A lone tryptophan, set in a helix, was the landmark of this nanobody's site on its target, a DUF4248 domain-containing protein from Bacteroidaceae. Nothing here was tested at the bench: the structures were computed, and every effect on binding is a prediction drawn from them.

Target sequence: MKENEHGDGEFRLRIYGKSELACLYFPDRSPETARRNLYRWMYRCPSIREGLAALGHDKHRKFFLKPEVEVIVRGLGEP

Starting nanobody: QVQLQESGGGLVQPGGSLRLSCAASGFTFSYSGMSWVRQAPGEGREWVSAINPDGTFTYYADSVKGRFTIARDNVKNTLYLLMDSLKSDDTAVYYCARVRLRDYWRLKANIWGQGTQVTVSS

Predicted structure:
């Protein structure tokens, strides 16, 4: 549900749950499949790997911090 | 509002070169994947090339590989297609498009430009 949005809504750079962001990228997949797909694409992108490493990204955390989301969208594009 | 405007098309002889430009406004260009698609007279659209937001990955249809180069300038919010060794088969209207991750190799896009005509003929 997109609060205060009309139709598709505008993607916002903010903190996201990992499943939440992944489902924006892959809306036709289950959350588990979407997360696996998102990580596969993220690790194929050197700028994302390097950017997340520089930020100290925690693979076990359930969400992406705002700077991590920015690194992801600069590599993969907005969902 | 979101807009894409192509330019740089024209008439060129076989073997010639052109550089197409696509000016983007109304969205964060540096967060967007982009592609070029073309449509020859009486034909469906054909995917040509795509580039990810930071430009580290580029993709090309086999029909243009080695002849065309996609590039982007995230400061000027502009996408480019450098076309070399042009052939009559390259005659088409060329469109730029904003594409999502899953659509880089597809004809699906959420925003399309108006198109610029490229004509390759003697």
């Amino acid at each position: 549900m997109k609060e205060n949005e009309h139709g598709d809504g505008e993607f916002r750079l903010r903190i996201y749950g990992k499943s939440e962001l992944a489902c924006l990228y892959f809306p036709d997949r289950s959350p588990e499949t979407a997360r696996r797909n998102l990580y596969r694409w993220m690790y194929r992108c050197p700028s994302i790997r390097e950017g997340l490493a520089a930020l100290g990204h925690d693979k076990h955390r359930k969400f992406f911090l705002k700077p991590e989301v920015e690194v992801i969208v600069r590599g993969l594009g907005e969902p | 509002q979101v807009q894409l405007q192509e330019s740089g098309g024209g008439l060129v002889q076989p073997g010639g070169s052109l550089r197409l430009s696509c000016a983007a406004s109304g969205f964060t260009f540096s967060y967007s994947g982009m592609s070029w698609v073309r449509q020859a007279p009486g034909e469906g659209r054909e995917w040509v090339s795509a580039i990810n937001p930071d430009g580290t990955f580029t993709y090309y249809a086999d029909s243009v590989k080695g002849r065309f180069t996609i590039a982007r300038d995230n400061v000027k919010n502009t996408l480019y297609l450098l076309m070399d060794s042009l052939k009559s088969d390259d005659t088409a209207v060329y469109y730029c498009a904003r594409v999502r991750l899953r659509d880089y190799w597809r004809l699906k896009a959420n925003i399309w430009g108006q198109g610029t005509q490229v004509t390759v003929s003697s």

Residues are numbered sequentially along each chain, not by an antibody scheme. In the starting model, the binder's CDR3 covered that tryptophan, Trp41, along with target residues Tyr25, Phe26 and Pro27, and reached the C-terminal Glu78 and Pro79. CDR2 lay against the target's Arg44, Cys45 and Ser47 and its stretch from Arg74 to Gly77, while CDR1 met a patch around Leu13, Glu70 and Val73. Each variant was made from the best design so far, the incumbent, and ranked against it.

The first variant combined Y31W in CDR1 with P53W in CDR2 and ranked far lower than the start. The binder's Tyr31 had rested against target residues Leu13, Glu70, Val73, Arg74 and Glu78 and hydrogen bonded to Glu70, while its Pro53 fitted against Arg74 through Gly77. With both tryptophans present, the nanobody could not be placed reliably. Excess bulk is a plausible cause, though the blame could not be divided.

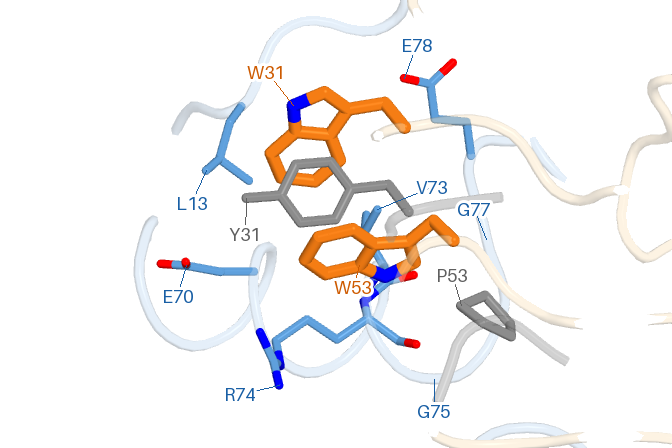
Y31W and P53W near target Leu13, Glu70, Arg74 and Gly75, with old side chains in gray, new ones in orange and target residues in blue. Throughout, dashed lines are the polar contacts of just the one model drawn; only those that persist from model to model count as bonds in the text.

R100K, in CDR3, left the ranking about level. Lysine lay against the target's Pro79 as arginine had, suggesting that either long, basic side chain could serve there. The salt bridge from the binder's Arg98 to the target's Glu78 disappeared without evident cost. The starting design remained the incumbent.

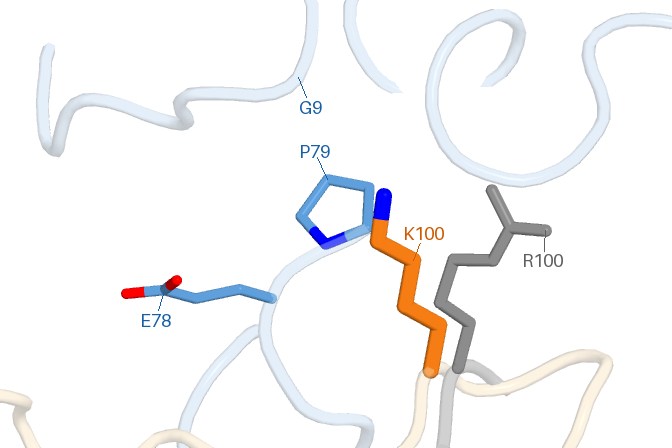
R100K with target Gly9, Glu78 and Pro79.

Pairing Y31W with P53F sent the design far lower. Once more, no trustworthy model of the complex emerged, so there were no new contacts to inspect. Phenylalanine is smaller than tryptophan, but it still put a broad aromatic ring where a compact proline had met the target's Gly75 and Gly77.

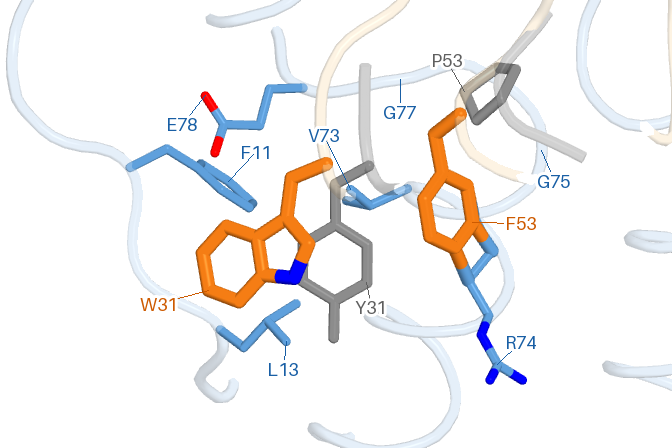
Y31W and P53F beside target Phe11, Leu13, Val73, Arg74 and Gly75.

With F57M in CDR2, the variant ranked higher and became the incumbent. Methionine touched the same target residues as phenylalanine, Arg44 and Cys45, so a change of partners did not explain the gain. A flexible thioether chain may have settled against the cysteine and the arginine's aliphatic stem more comfortably than a rigid ring.

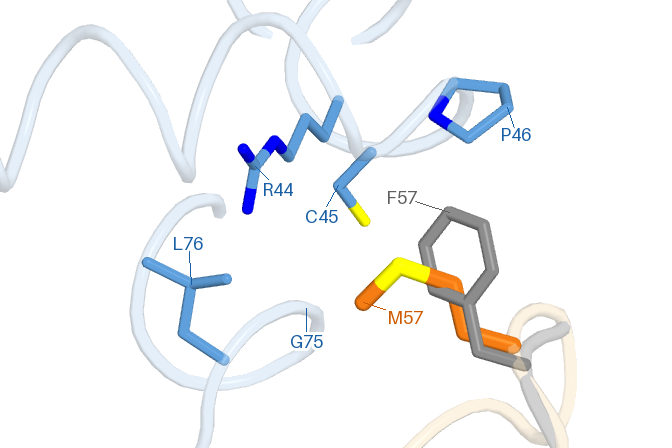
F57M with target Arg44, Cys45 and Pro46.

Y59I, further along CDR2, ranked lower. The binder's Tyr59 had only grazed the target's Trp41, and isoleucine made no lasting contact with the target. That light touch may have mattered, or the tyrosine may have supported neighboring binder side chains in a way the shorter, branched residue could not.

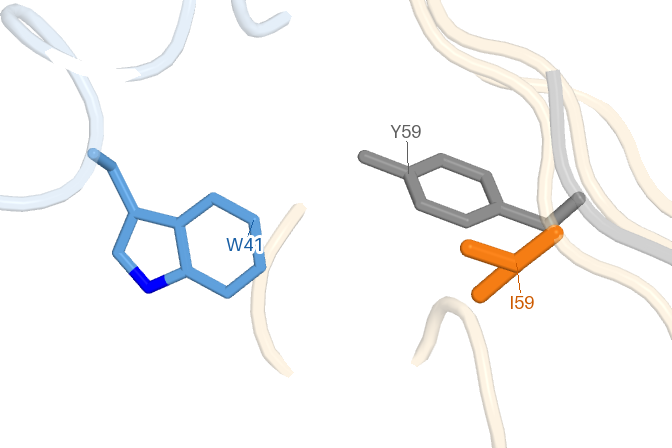
Y59I and target Trp41.

G33M in CDR1 and R106T in CDR3 together ranked higher, and both were carried forward. Gly33 had brushed the target's Gly77, and methionine extended that faint contact to Leu76. Position 106 had no stable target partner before or after. Nearby, the binder's Tyr104 gave up a hydrogen bond to the target's Leu76 backbone and replaced binder Trp105 against Trp41, while binder Arg102 gained contact with the target's Phe26. The benefit may have come from this resettling of CDR3, but neither substitution was tested alone.

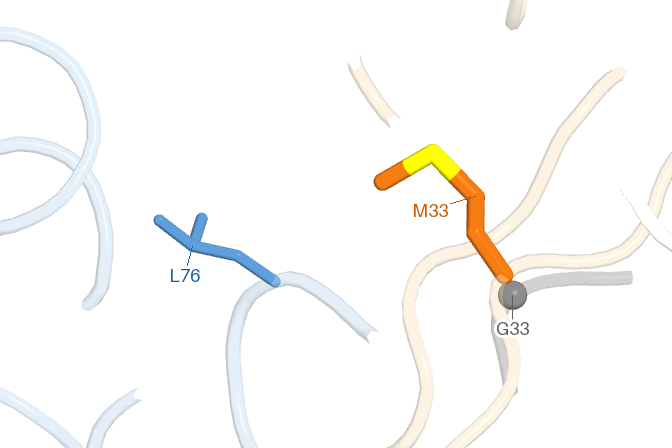
G33M next to target Leu76.

The CDR1 substitution S32Y ranked lower. Serine had scarcely reached the target's Gly77, whereas tyrosine lay against Glu78 and hydrogen bonded to it. However, Glu78 lost its packing with the binder's Tyr31 and its salt bridge with Arg98, and binder Arg102 left the target's Phe26. The new ring apparently displaced more useful interactions than it supplied.

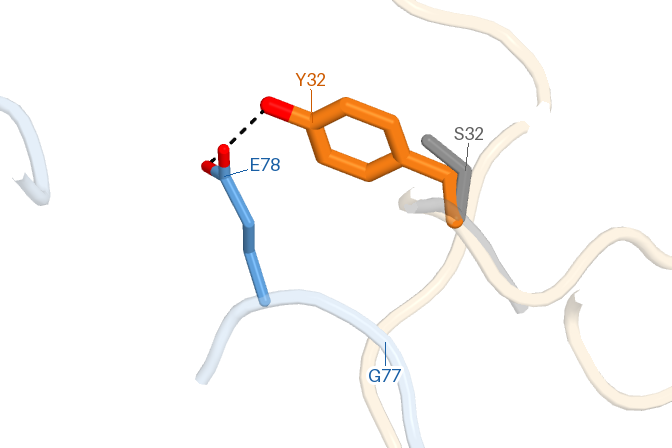
S32Y with target Gly77 and Glu78.

P53I came out far lower. Proline had nestled against the target's Arg74, Gly75, Leu76 and Gly77, where a helix ends, and the isoleucine variant gave no dependable binding arrangement. Glycines leave their backbone exposed for close approach, so there may have been little room for a branched side chain. Proline's restraint on the shape of CDR2 was also removed.

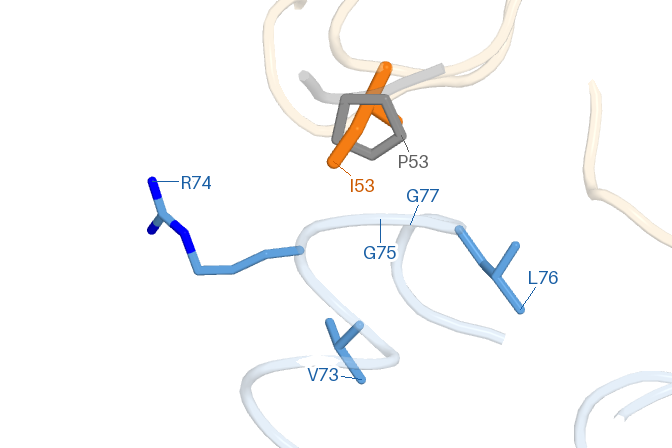
P53I against the target segment from Val73 to Gly77.

A variant carrying D54W in CDR2 and L101V in CDR3 ranked far lower. The binder's Asp54 had hydrogen bonded to the target's Ser47. Tryptophan instead leaned on Ser47 and Arg74, with a backbone hydrogen bond to the latter, and binder Met57 came away from the target's Arg44 and Cys45. Valine at 101 kept target Tyr25, Trp41 and Leu76 but fell short of Phe26. A hydrogen bond gained from binder Arg102 to the Tyr25 backbone did not compensate, and either substitution could have done the damage.

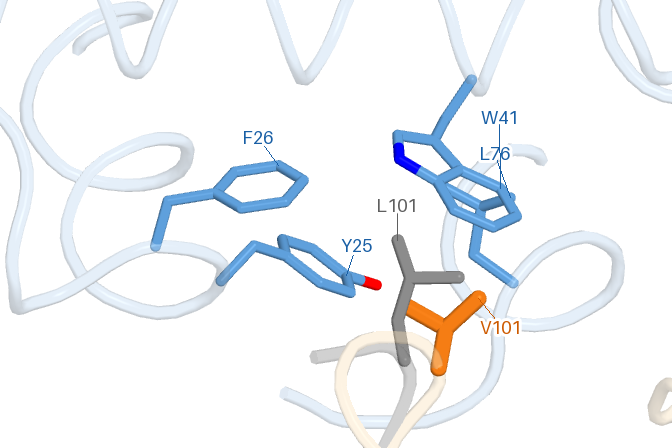
L101V among target Tyr25, Phe26, Trp41 and Leu76.

N110V, late in CDR3, ranked higher and joined the incumbent. Neither asparagine nor valine made a persistent contact with the target, so the interface contacts did not explain the result. An effect on the loop's own conformation is possible.

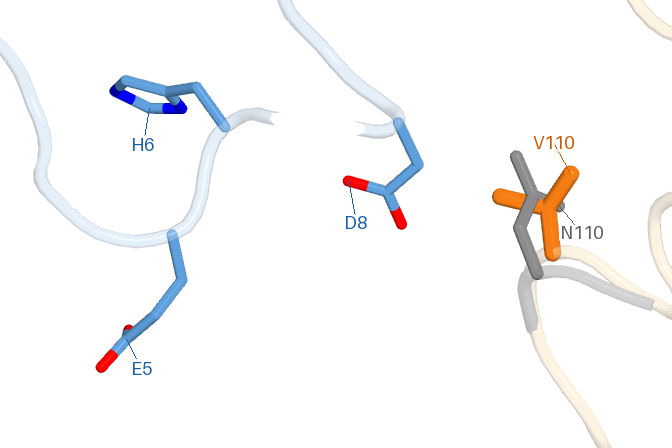
N110V with target Glu5, His6 and Asp8.

Combining T56F in CDR2 with R102E in CDR3 lowered the rank. Threonine had just reached the target's Cys45, and phenylalanine settled on Pro46 instead. At binder position 102, arginine had spanned the target's Phe26 and Pro27, but glutamate retained only Phe26. Shorter reach or reversed charge may have hurt, although a cost from the new ring could not be excluded.

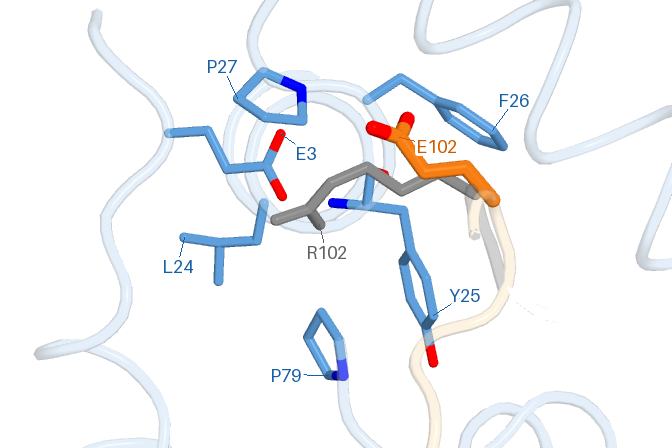
R102E near target Tyr25, Phe26 and Pro27.

D54N with M57R, both in CDR2, ranked far lower. Asparagine preserved the hydrogen bond to the target's Ser47 and added bonds to the Arg74 backbone. Met57, which in this incumbent touched the target's Trp41 as well as Arg44 and Cys45, gave way to an arginine that lost this packing and put its positive charge near Arg44. Repulsion in place of nonpolar contact is the likelier explanation, but the pair did not isolate it.

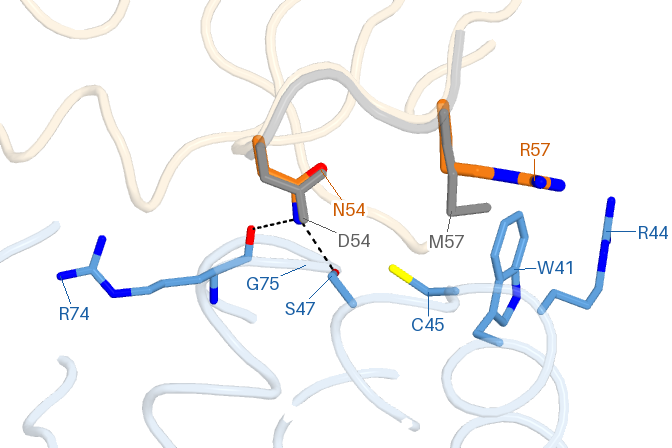
D54N and M57R with target Trp41, Arg44, Cys45, Ser47 and Arg74.

Y31A dropped the design far lower. Alanine kept the backbone hydrogen bond with the target's Glu78, but the bond to Glu70 vanished, as did the packing against Leu13, Glu70, Val73, Arg74 and Glu78. Since the main-chain interaction survived, the loss pointed to the tyrosine side chain, which offered both a broad nonpolar face and a hydroxyl suited to a carboxylate.

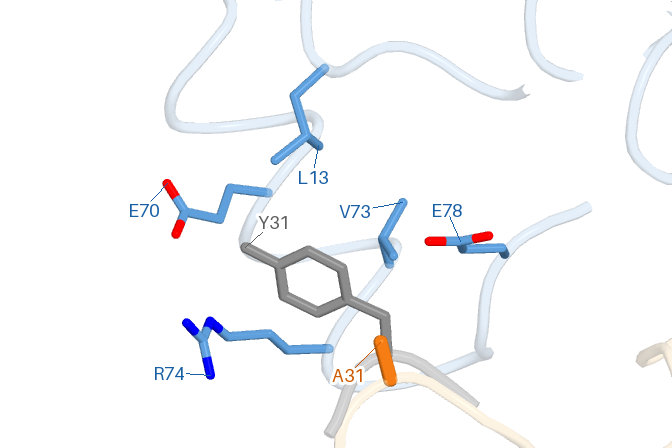
Y31A with target Leu13, Glu70, Val73, Arg74 and Glu78.

The P53M variant ranked far lower. The close fit to the target's Arg74 through Gly77 gave way to a complex that could not be modeled with confidence. Methionine is unbranched and flexible, so branching alone was unlikely to have been the trouble with isoleucine. Greater size and loss of the proline ring were common to both.

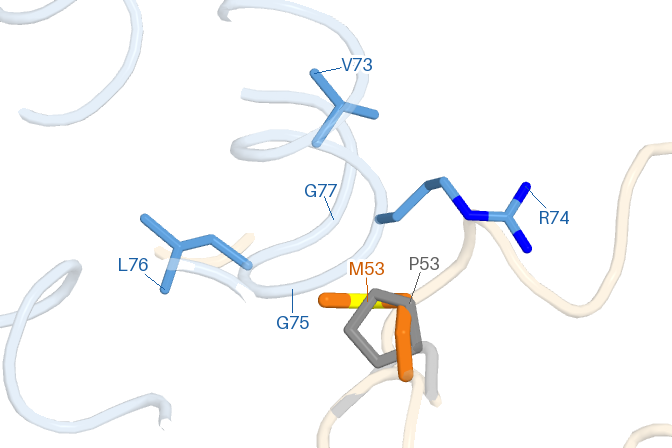
P53M beside target Arg74, Gly75, Leu76 and Gly77.

M57F, which restored the starting residue, ranked lower. Phenylalanine kept the target's Arg44 and Cys45 but touched Pro46 in place of Trp41. This agreed with the earlier swap in the opposite direction: methionine was preferred in both backgrounds, perhaps because it could adapt to the surface.

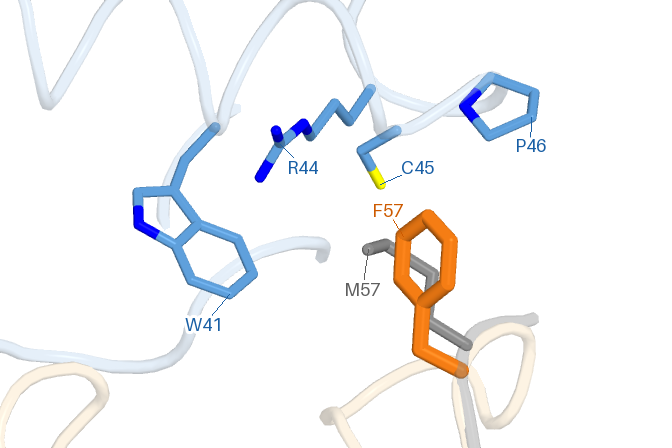
M57F with target Trp41, Arg44, Cys45 and Pro46.

S32Y, tried now with Val110 in the binder, ranked far lower. Tyrosine again exchanged serine's glancing contact with the target's Gly77 for packing and a hydrogen bond at Glu78, and again binder Tyr31 and Arg98 lost their packing and salt bridge there. Binder Arg102 picked up the target's Tyr25. The repeated pattern suggested crowding around Glu78, though the contacts did not explain the steeper fall.

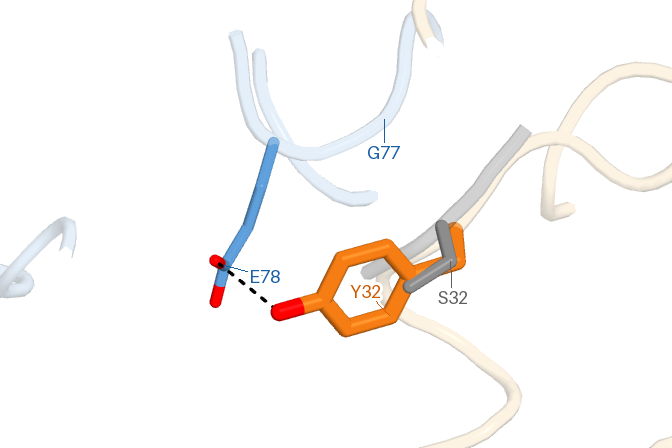
S32Y beside target Gly77 and Glu78.

Together, P53G and D54N ranked far lower. Glycine only skimmed the target's Arg74 and Gly75 and lost Leu76 and Gly77, while asparagine held on to Ser47 and made a backbone hydrogen bond with Arg74. Lost packing and a looser CDR2 would fit the other results at position 53. Still, both variants containing Asn54 fared badly, so removing the aspartate's charge may also have counted.

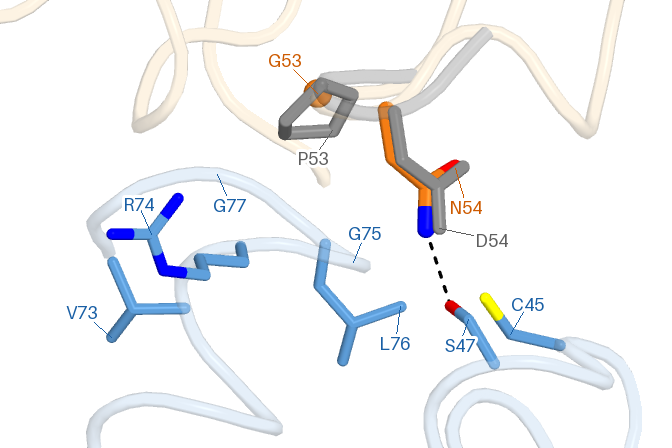
P53G and D54N with target Ser47 and Arg74 through Gly77.

S30E in CDR1 made no appreciable difference to the rank and was not kept. Glutamate, like serine, stayed at the fringe of the target's Arg74 and formed no salt bridge. Opposite charges at the edge of an interface often contribute little, because water competes for both.

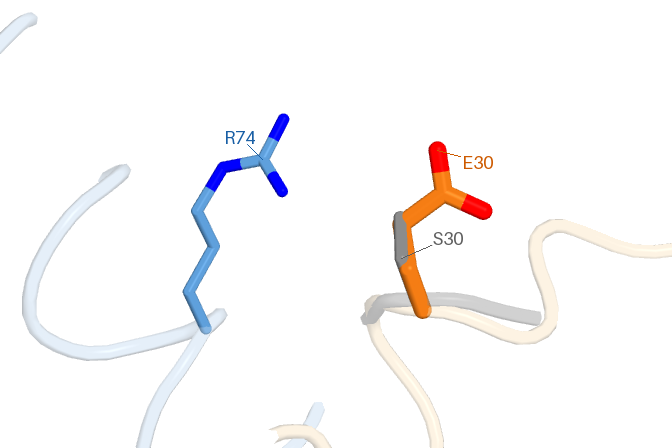
S30E and target Arg74.

With L101F in CDR3, the design ranked lower. Leucine had been sitting among the target's Tyr25, Trp41 and Leu76. Phenylalanine kept these and added Phe26, and binder Arg102 gained a hydrogen bond to the Tyr25 backbone, but binder Tyr104 lost its contact with Trp41. The larger ring may have reached further at the expense of the surrounding loop's fit.

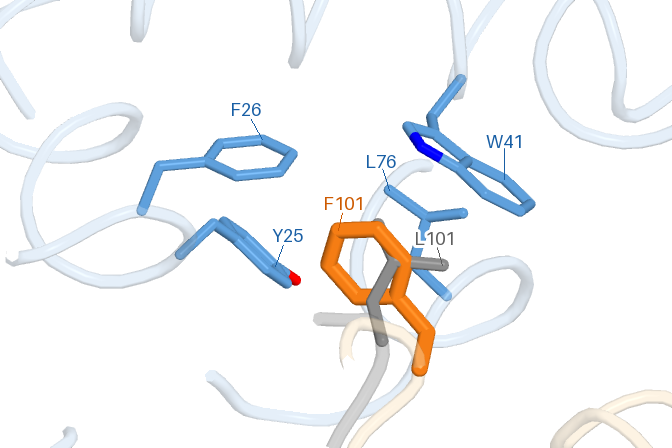
L101F among target Tyr25, Phe26, Trp41 and Leu76.

The best design overall was the incumbent carrying G33M, F57M, R106T and N110V. It ranked far higher than the start, and its interface was predicted with confidence.

Final sequence: QVQLQESGGGLVQPGGSLRLSCAASGFTFSYSMMSWVRQAPGEGREWVSAINPDGTMTYYADSVKGRFTIARDNVKNTLYLLMDSLKSDDTAVYYCARVRLRDYWTLKAVIWGQGTQVTVSS

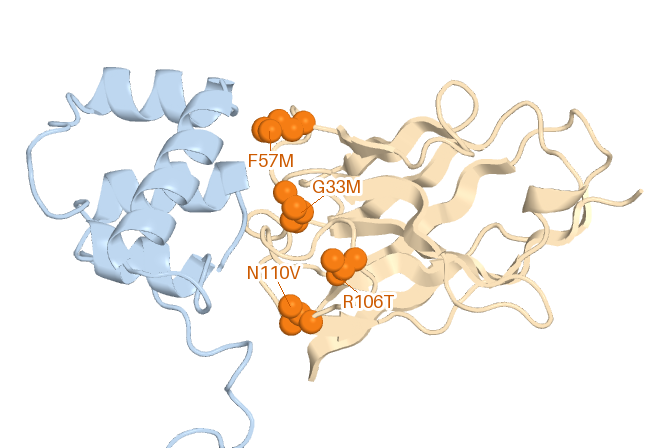
The whole final complex, with the target in pale blue, the binder in pale orange and side chains that differ from the start as orange spheres.

For this target, the predictions favored a binder that fitted closely around the end of the last helix. That meant tyrosine at binder position 31, covering the target's Leu13 and Val73 and bonding to Glu70, and proline at 53 against Arg74 through Gly77. Polar support came from binder Asn52 to the target's Gly75 backbone, binder Asp54 to Ser47 and binder Arg98 to Glu78, though none of these was substituted alone. Around the target's Trp41, the favored binder side chains were a flexible methionine at 57, a medium-sized leucine at 101 and tyrosine at 59, with Tyr104 also in contact. Either arginine or lysine at 100 suited the target's Pro79, and arginine at 102 covered its Phe26 and Pro27. Binder Val110 and the pair of Met33 and Thr106 were preferred despite little or no direct contact.

The predictions argued against replacing the binder's Pro53, stripping the ring from Tyr31, or putting aromatic bulk at 32, 57 or 101, and, less conclusively, against a positive charge at 57 facing the target's Arg44. They favored keeping the existing packing around the target's Trp41 and Glu78 intact over adding contacts that disturbed it.